The DUF1844 domain-containing protein posed a problem of mixed chemistry. Its site combined nonpolar side chains, small serine and glycine residues and charged groups on helices, flanked by proline-containing loops. A binder had to cover this uneven surface while compensating for any polar groups it took out of water.

Target sequence: MSDAKNREELPPPGSPPELPTLDFSTFVLSIIGSAYVHLGDAPSPDGREEQNLILAHQDIDLLSLLQEKTKGNLSGDEERLLEQALYDLRMRYLEVSKRS

Starting minibinder, 79 residues: GPSLLMRILRRLPARLFAAYREIPPGDDELVSRVFGAIAEEELEEMERSDNEADKGIFRKFVRPLKKNGNYFIRLVMAF

Folding the sequences together gives this model.
């Protein structure tokens, strides 16, 4: 039970079962999930942090960088999801950051 | 304004991460099963929508959590 967290990198097994290949959709979804945690709209998976707007801004910047660097190379579904996610996250960021 | 898809994806992290905190550490298969079940509940709500493109995006992005849940959550915690 102790020290389980100090091994963040998995050594590749010799003949692994078919590991899921990281696809663009899962990668993007994970960044979206992190952004909502840092906005304070969702609890963190380990229950520690509630809101960190600096990290939320960085998550949104990462999605924006991905959108720019993948321009012209995405399927319609991928392009549409990125556009909608960035729109919503930017709106939420502004809403969370203004005085109530 | 936000589509039904985006409203579901906006609330989905809260559902997934609250459930994740109740799963014993290291039970990767249970993570994927629980995330898959939550995704299926949200699919039932999405099925009421007339927007076929949103249904397709939801299935492409969210249904894989049944198989990729542990990978997904590790990425979330890395960002």
């Amino acid at each position: 039970m102790s020290d389980a967290k100090n091994r963040e990198e998995l050594p590749p097994p010799g003949s692994p079962p078919e590991l899921p290949t990281l696809d663009f959709s899962t990668f993007v979804l994970s960044i979206i999930g992190s952004a909502y945690v840092h906005l304070g709209d969702a609890p963190s998976p380990d229950g520690r942090e509630e809101q960190n707007l600096i990290l939320a801004h960085q998550d949104i910047d990462l999605l924006s960088l991905l959108q720019e660097k993948t321009k012209g190379n995405l399927s319609g579904d991928e392009e549409r999801l990125l556009e909608q996610a960035l729109y919503d996250l930017r709106m939420r960021y502004l809403e969370v950051s203004k005085r109530s | 304004g936000p589509s039904l898809l985006m409203r579901i994806l906006r609330r989905l992290p809260a559902r997934l991460f609250a459930a994740y905190r109740e799963i014993p550490p290291g039970d990767d298969e249970l993570v994927s099963r629980v995330f898959g079940a939550i995704a299926e509940e949200e699919l039932e709500e999405m099925e009421r929508s007339d927007n076929e493109a949103d249904k397709g995006i939801f299935r492409k992005f969210v249904r894989p959590l049944k198989k990729n849940g542990n990978y997904f959550i590790r990425l979330v915690m890395a960002f």

In the starting model, binder helix 1 lay against target G33, Y36, D88 and the loop around P45. Helix 3 met target L29, R80 and L81, while helix 4 covered target S30. Each candidate was made from the best design so far, called the parent, and compared with it. All structures, and all gains, losses and neutral results, were computed rather than measured.

## Candidate 1: I73F and M77L

Predicted binding was weaker with I73F and M77L. Both helix 4 positions touched target P45 before and after, but binder P13, F17 and Y20 lost contacts with target Y36, G33 and P45, respectively. The reshaped pair may have displaced helix 1.

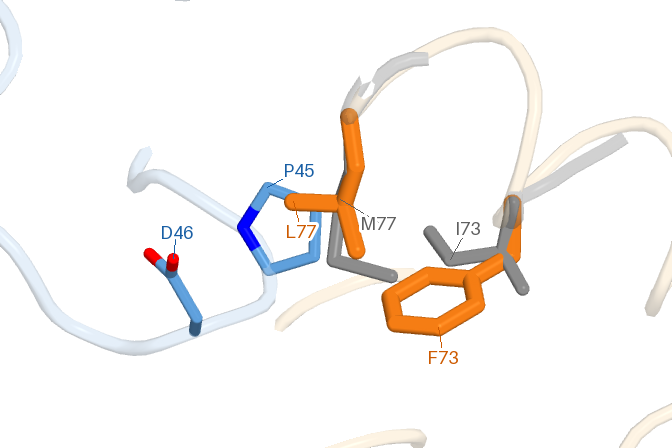
I73F and M77L beside target P45 and D46, with old side chains gray, new ones orange and target residues blue. Each close-up shows one of several predicted models, with close polar atoms joined by dashes; a bond that most other predictions lack is treated as absent in the text.

## Candidate 2: P2Y and F72N

P2Y with F72N was predicted to be highly damaging. Binder P2, in a loop, had no steady partner, whereas F72 in helix 4 had covered target T26, L29 and S30. The candidate could not be placed reliably. Trading a broad ring for a small amide was a plausible cause, although the changes were not separated.

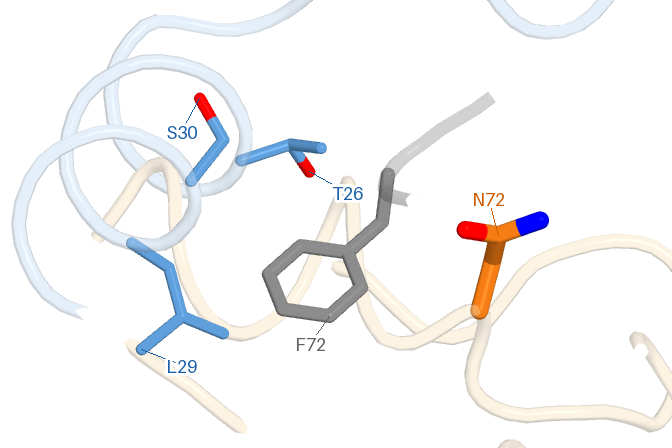
F72N, overlaid on the parent's pose, near target T26, L29 and S30.

## Candidate 3: I57Y and L75A

With I57Y and L75A, computed binding went down sharply. In helix 3, tyrosine kept the isoleucine's contacts with target D77 and L81 but lost R80. In helix 4, alanine scarcely reached target S30, where leucine had rested. Binder P13 also left target Y36. An awkward ring, a gap at the alanine, or both could have been responsible.

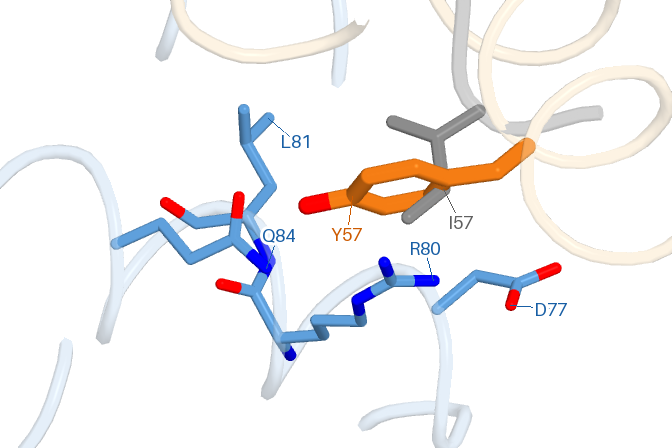
I57Y with target D77, R80, L81 and Q84.

## Candidate 4: F79A

F79A was predicted to be neutral. The binder's terminal phenylalanine had touched target F27, S30, I31 and L62, while alanine only grazed target S34. The ring apparently added little net benefit, perhaps because holding a chain end still costs entropy.

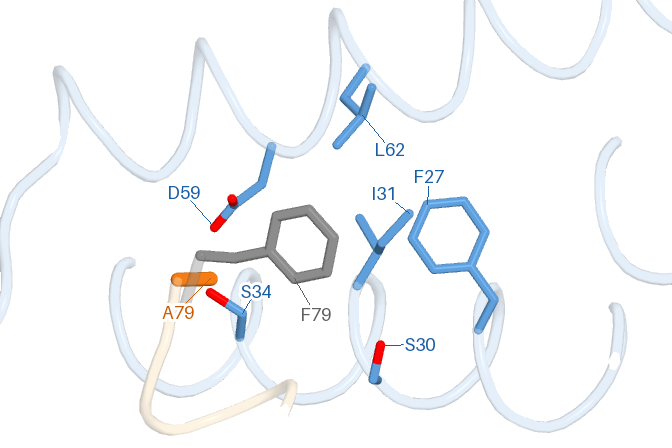
F79A with target F27, S30, I31, S34 and L62.

## Candidate 5: R10M

The calculation disfavored R10M. Methionine preserved this helix 1 position's contact with target Y36 but, being uncharged, could not keep the salt bridge to target D88. A new bridge between binder R21 and target E49 evidently did not compensate. The arginine's charge therefore seemed useful in this parent.

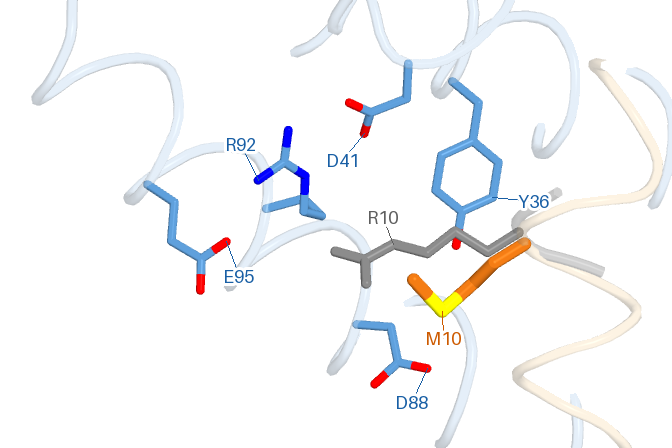
R10M with target Y36, D41, D88 and R92.

## Candidate 6: M6V and D54W

Combining M6V and D54W made predicted binding much weaker. In the parent, M6 of helix 1 lay against target Q84 and D88, and D54 of helix 3 paired with target R80. No dependable arrangement emerged for the candidate. Shorter reach at one position, or bulk replacing charge at the other, might have explained the loss.

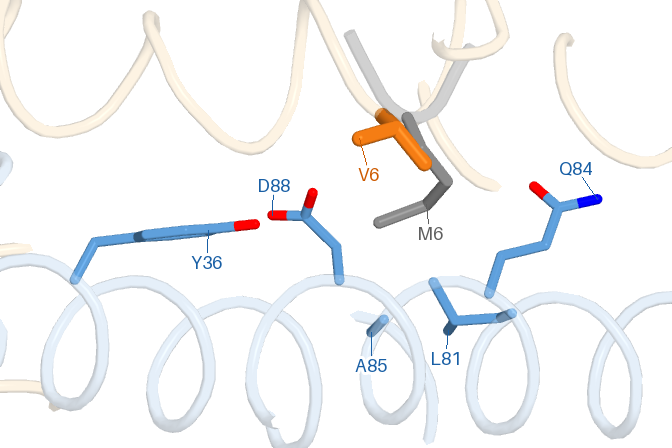
M6V with target Y36, Q84, A85 and D88.

## Candidate 7: A53I

A53I left computed binding about level. The larger helix 3 side chain settled against target R80, which alanine had only brushed. Extra hydrocarbon beside a flexible, charged residue seemed to offer little.

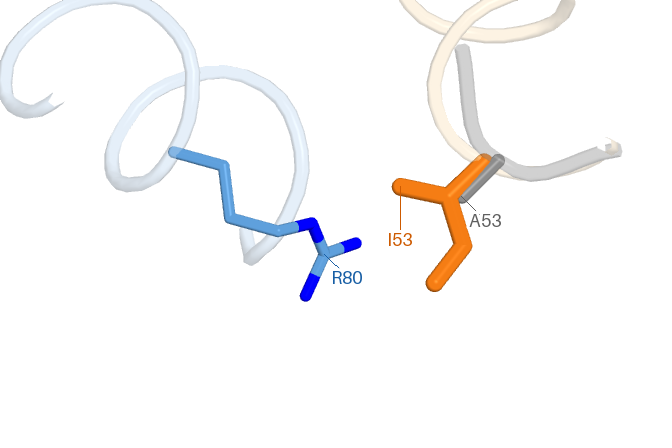
A53I beside target R80.

## Candidate 8: F79Y

F79Y was predicted to be deleterious. The terminal tyrosine formed a hydrogen bond to target S30 and touched I31 and S34, but lost target F27 and L62. Since removing the ring had been tolerated, those losses were an unlikely explanation. Accommodating the hydroxyl may have cost more than its hydrogen bond returned.

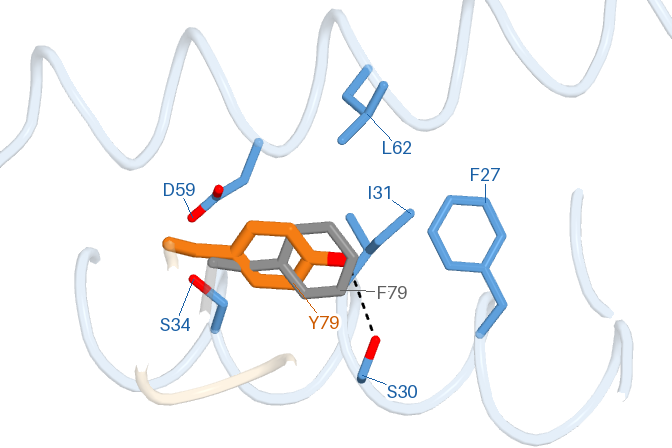
F79Y with target F27, S30, I31, S34 and L62.

## Candidate 9: F79I

The calculation was indifferent to F79I. Isoleucine lay against target S30, I31 and S34, much as tyrosine had, without reaching F27 or L62. This supported the inference that tyrosine's penalty came from its length or polarity.

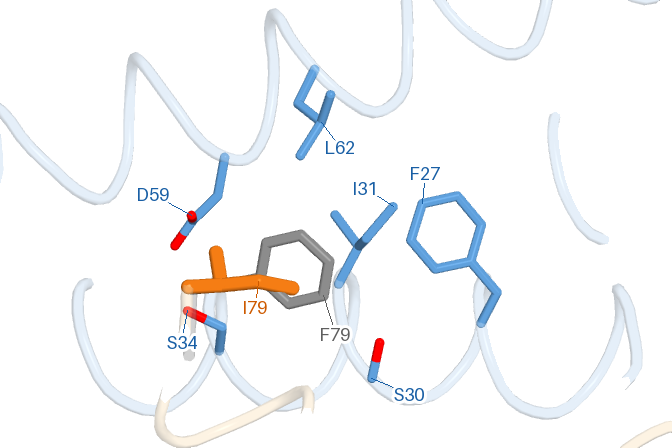
F79I with target F27, S30, I31, S34 and L62.

## Candidate 10: P64F and F72Y

P64F and F72Y together made predicted binding much stronger, and this candidate became the parent. Binder P64 in helix 3 had lacked a steady contact, whereas phenylalanine reached target P20, L22 and T26. Binder Y72 stayed on target S30, with less contact at T26 and L29. Elsewhere, binder L9 and F61 gained target L29, and binder K60 paired with target D23. The bridge from binder R10 to target D88 disappeared, as did the contacts of binder P13 with target Y36 and binder F17 with target G33.

Replacing proline could have steadied the helix by restoring a backbone NH, while also covering more of the target. Neither change was tested alone, so the credit belonged to the pair.

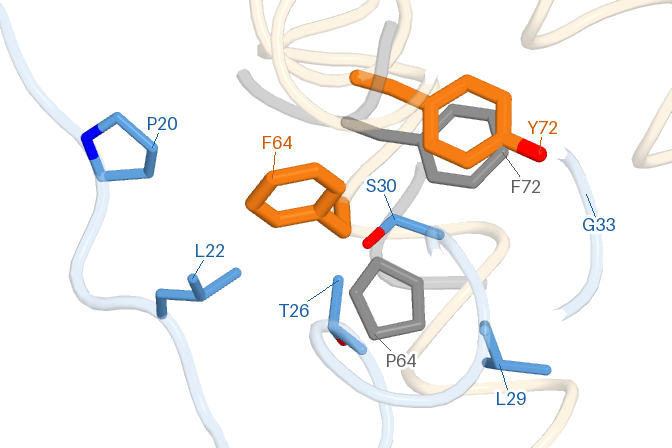
P64F and F72Y with target P20, L22, T26, L29 and S30.

## Candidate 11: P13F

P13F was predicted to be advantageous and was carried forward into the new parent. Proline in helix 1 had only skimmed target G33 and A42, but phenylalanine fitted against target L29, I32, G33 and Y36. Binder M6, R10 and F17 also gained contacts with target Y36, D41 and G33, respectively. Glycine leaves a hollow on a helix surface, and the ring probably filled it. Removing a helical proline may have helped too.

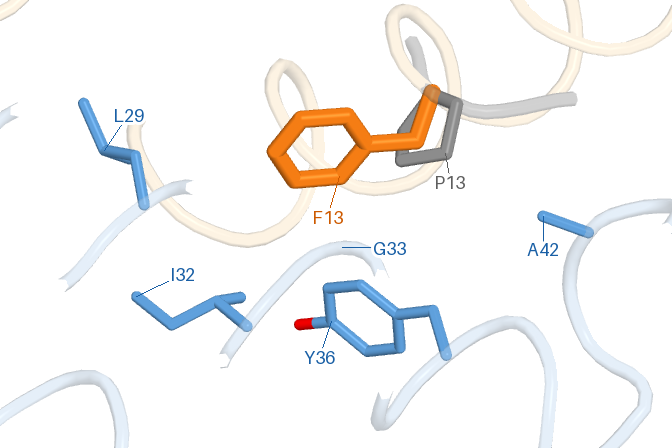
P13F with target L29, I32, G33, Y36 and A42.

## Candidate 12: N51D

Computed binding hardly moved with N51D. This binder loop residue exchanged a hydrogen bond and packing with target R80 for a salt bridge, while binder D54 lost its packing against that arginine. The trade appeared roughly even, as is common for polar groups that compete with water.

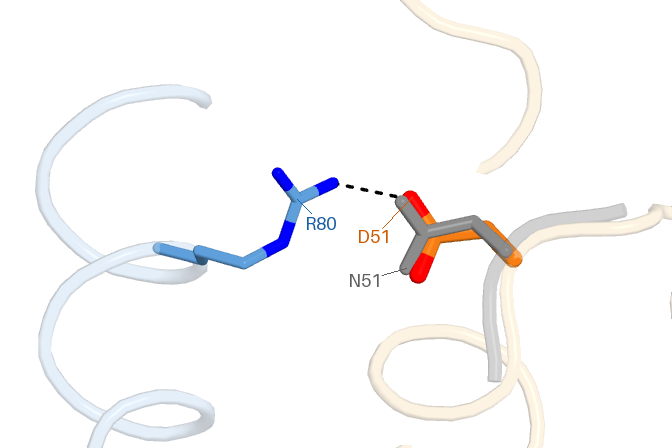
N51D beside target R80.

## Candidate 13: F79L

F79L was predicted to be tolerated, without gain. Leucine kept target I31 and exchanged F27 and L62 for S30 and S34. Binder R21, V76 and M77 lost contacts with target P43, S34 and D46, respectively. Again, the exact nonpolar shape at the terminus seemed unimportant.

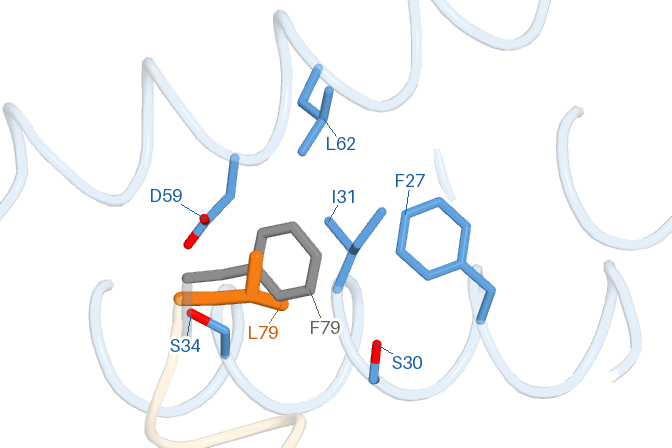
F79L with target F27, S30, I31, S34 and L62.

## Candidate 14: M6V and V76Y

The pair M6V and V76Y was disfavored by the calculation. Binder V6 retained target Q84 and D88 but lost methionine's reach to Y36 and A85. In helix 4, Y76 left target S30, kept S34 and spread onto G33, V37 and P45. Binder D54 also lost its hydrogen bond to target Q84. Both candidates containing M6V had fared poorly, suggesting a role for methionine's length, but crowding by tyrosine could not be excluded.

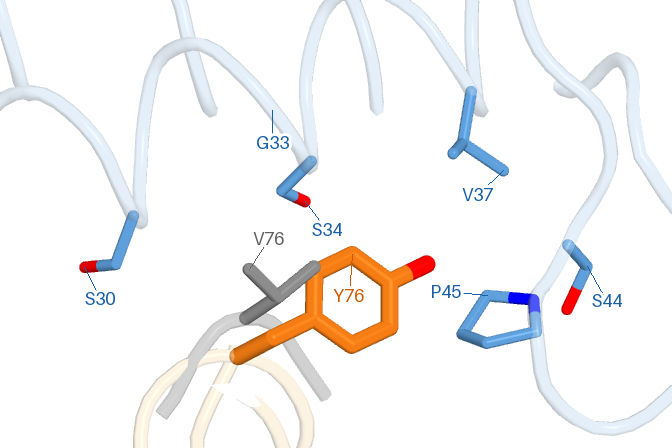
V76Y with target S30, G33, S34, V37 and P45.

## Candidate 15: D54E and I57V

D54E with I57V had no clear effect on predicted binding. In helix 3, E54 kept the hydrogen bond to target Q84, and V57 still touched target D77. Target R80 lost its interactions with binder positions 51 and 54, and binder S3 lost its hydrogen bond to target Q84. The salt bridge to the arginine thus appeared dispensable here, so its loss alone might not have explained the earlier result involving D54W.

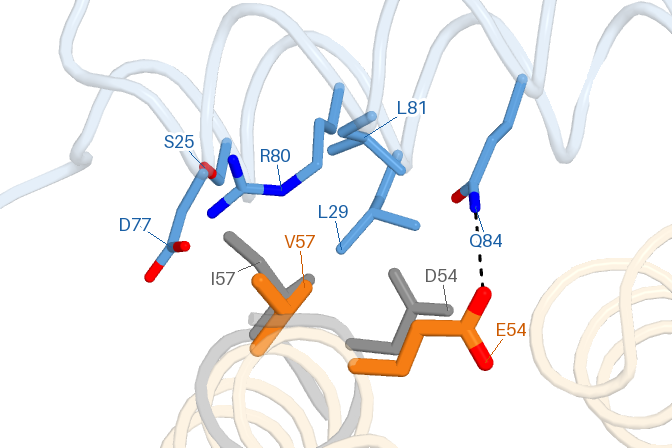
D54E and I57V with target D77, R80, L81 and Q84.

## Candidate 16: N51S and F64Q

Together, N51S and F64Q were predicted to be neutral. Serine maintained a hydrogen bond to target R80. Glutamine replaced the ring's contacts at target P20, L22 and T26 with a hydrogen bond to the backbone of target T21. Binder I57 gained target L81, while binder K60, F61 and L75 lost interactions with target S25, T26 and L22. An aromatic ring at binder position 64 therefore seemed optional, and any earlier benefit there may have come from removing proline.

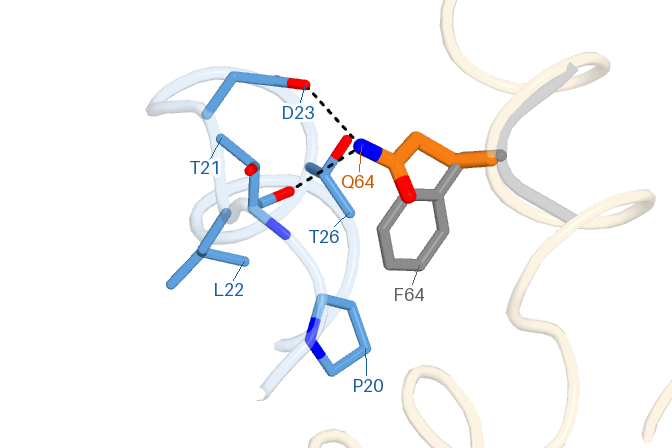
F64Q with target P20, T21, L22, D23 and T26.

## The resulting design

The best design overall was candidate 11, which carried P13F, P64F and F72Y and had much stronger predicted binding than the start.

Final sequence: GPSLLMRILRRLFARLFAAYREIPPGDDELVSRVFGAIAEEELEEMERSDNEADKGIFRKFVRFLKKNGNYYIRLVMAF

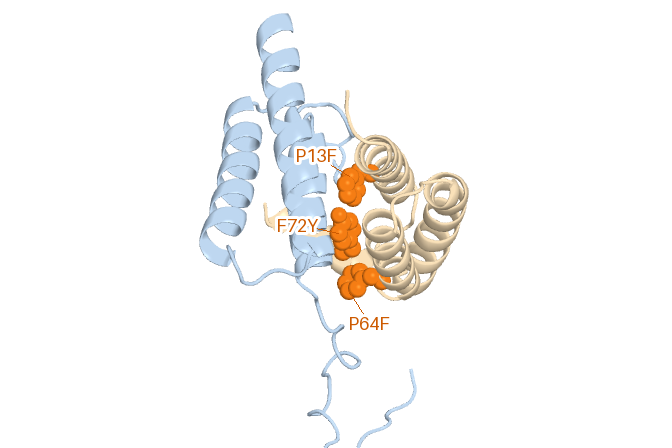
The final complex, with the target pale blue, the binder pale orange and the side chains from P13F, P64F and F72Y as orange spheres.

The predictions favored a binder that covered the target helix from T26 to V37 with large, mostly aromatic side chains. The clearest case was binder F13 over target G33, accompanied in the model by binder F17 and F61. Binder Y72, whose hydrogen bond reached the backbone of target L29 in the final model, was favored jointly with replacement of P64, where either a ring or a hydrogen-bonding glutamine served.

Around this core, the calculations supported keeping binder R10, although it was tested only in the starting design. Paired changes argued less firmly for a long side chain at binder position 6, an acid at 54, a compact branched residue at 57, and the existing I73, L75, V76 and M77. The terminus accepted small or large nonpolar residues, and adjustments facing target R80 brought no predicted gain. The choices to avoid were proline at binder position 13 and tyrosine at 79 and, on the evidence of pairs, proline at 64, asparagine at 72, shortened side chains at 6 or 75, and bulky rings at 54, 57, 73 or 76.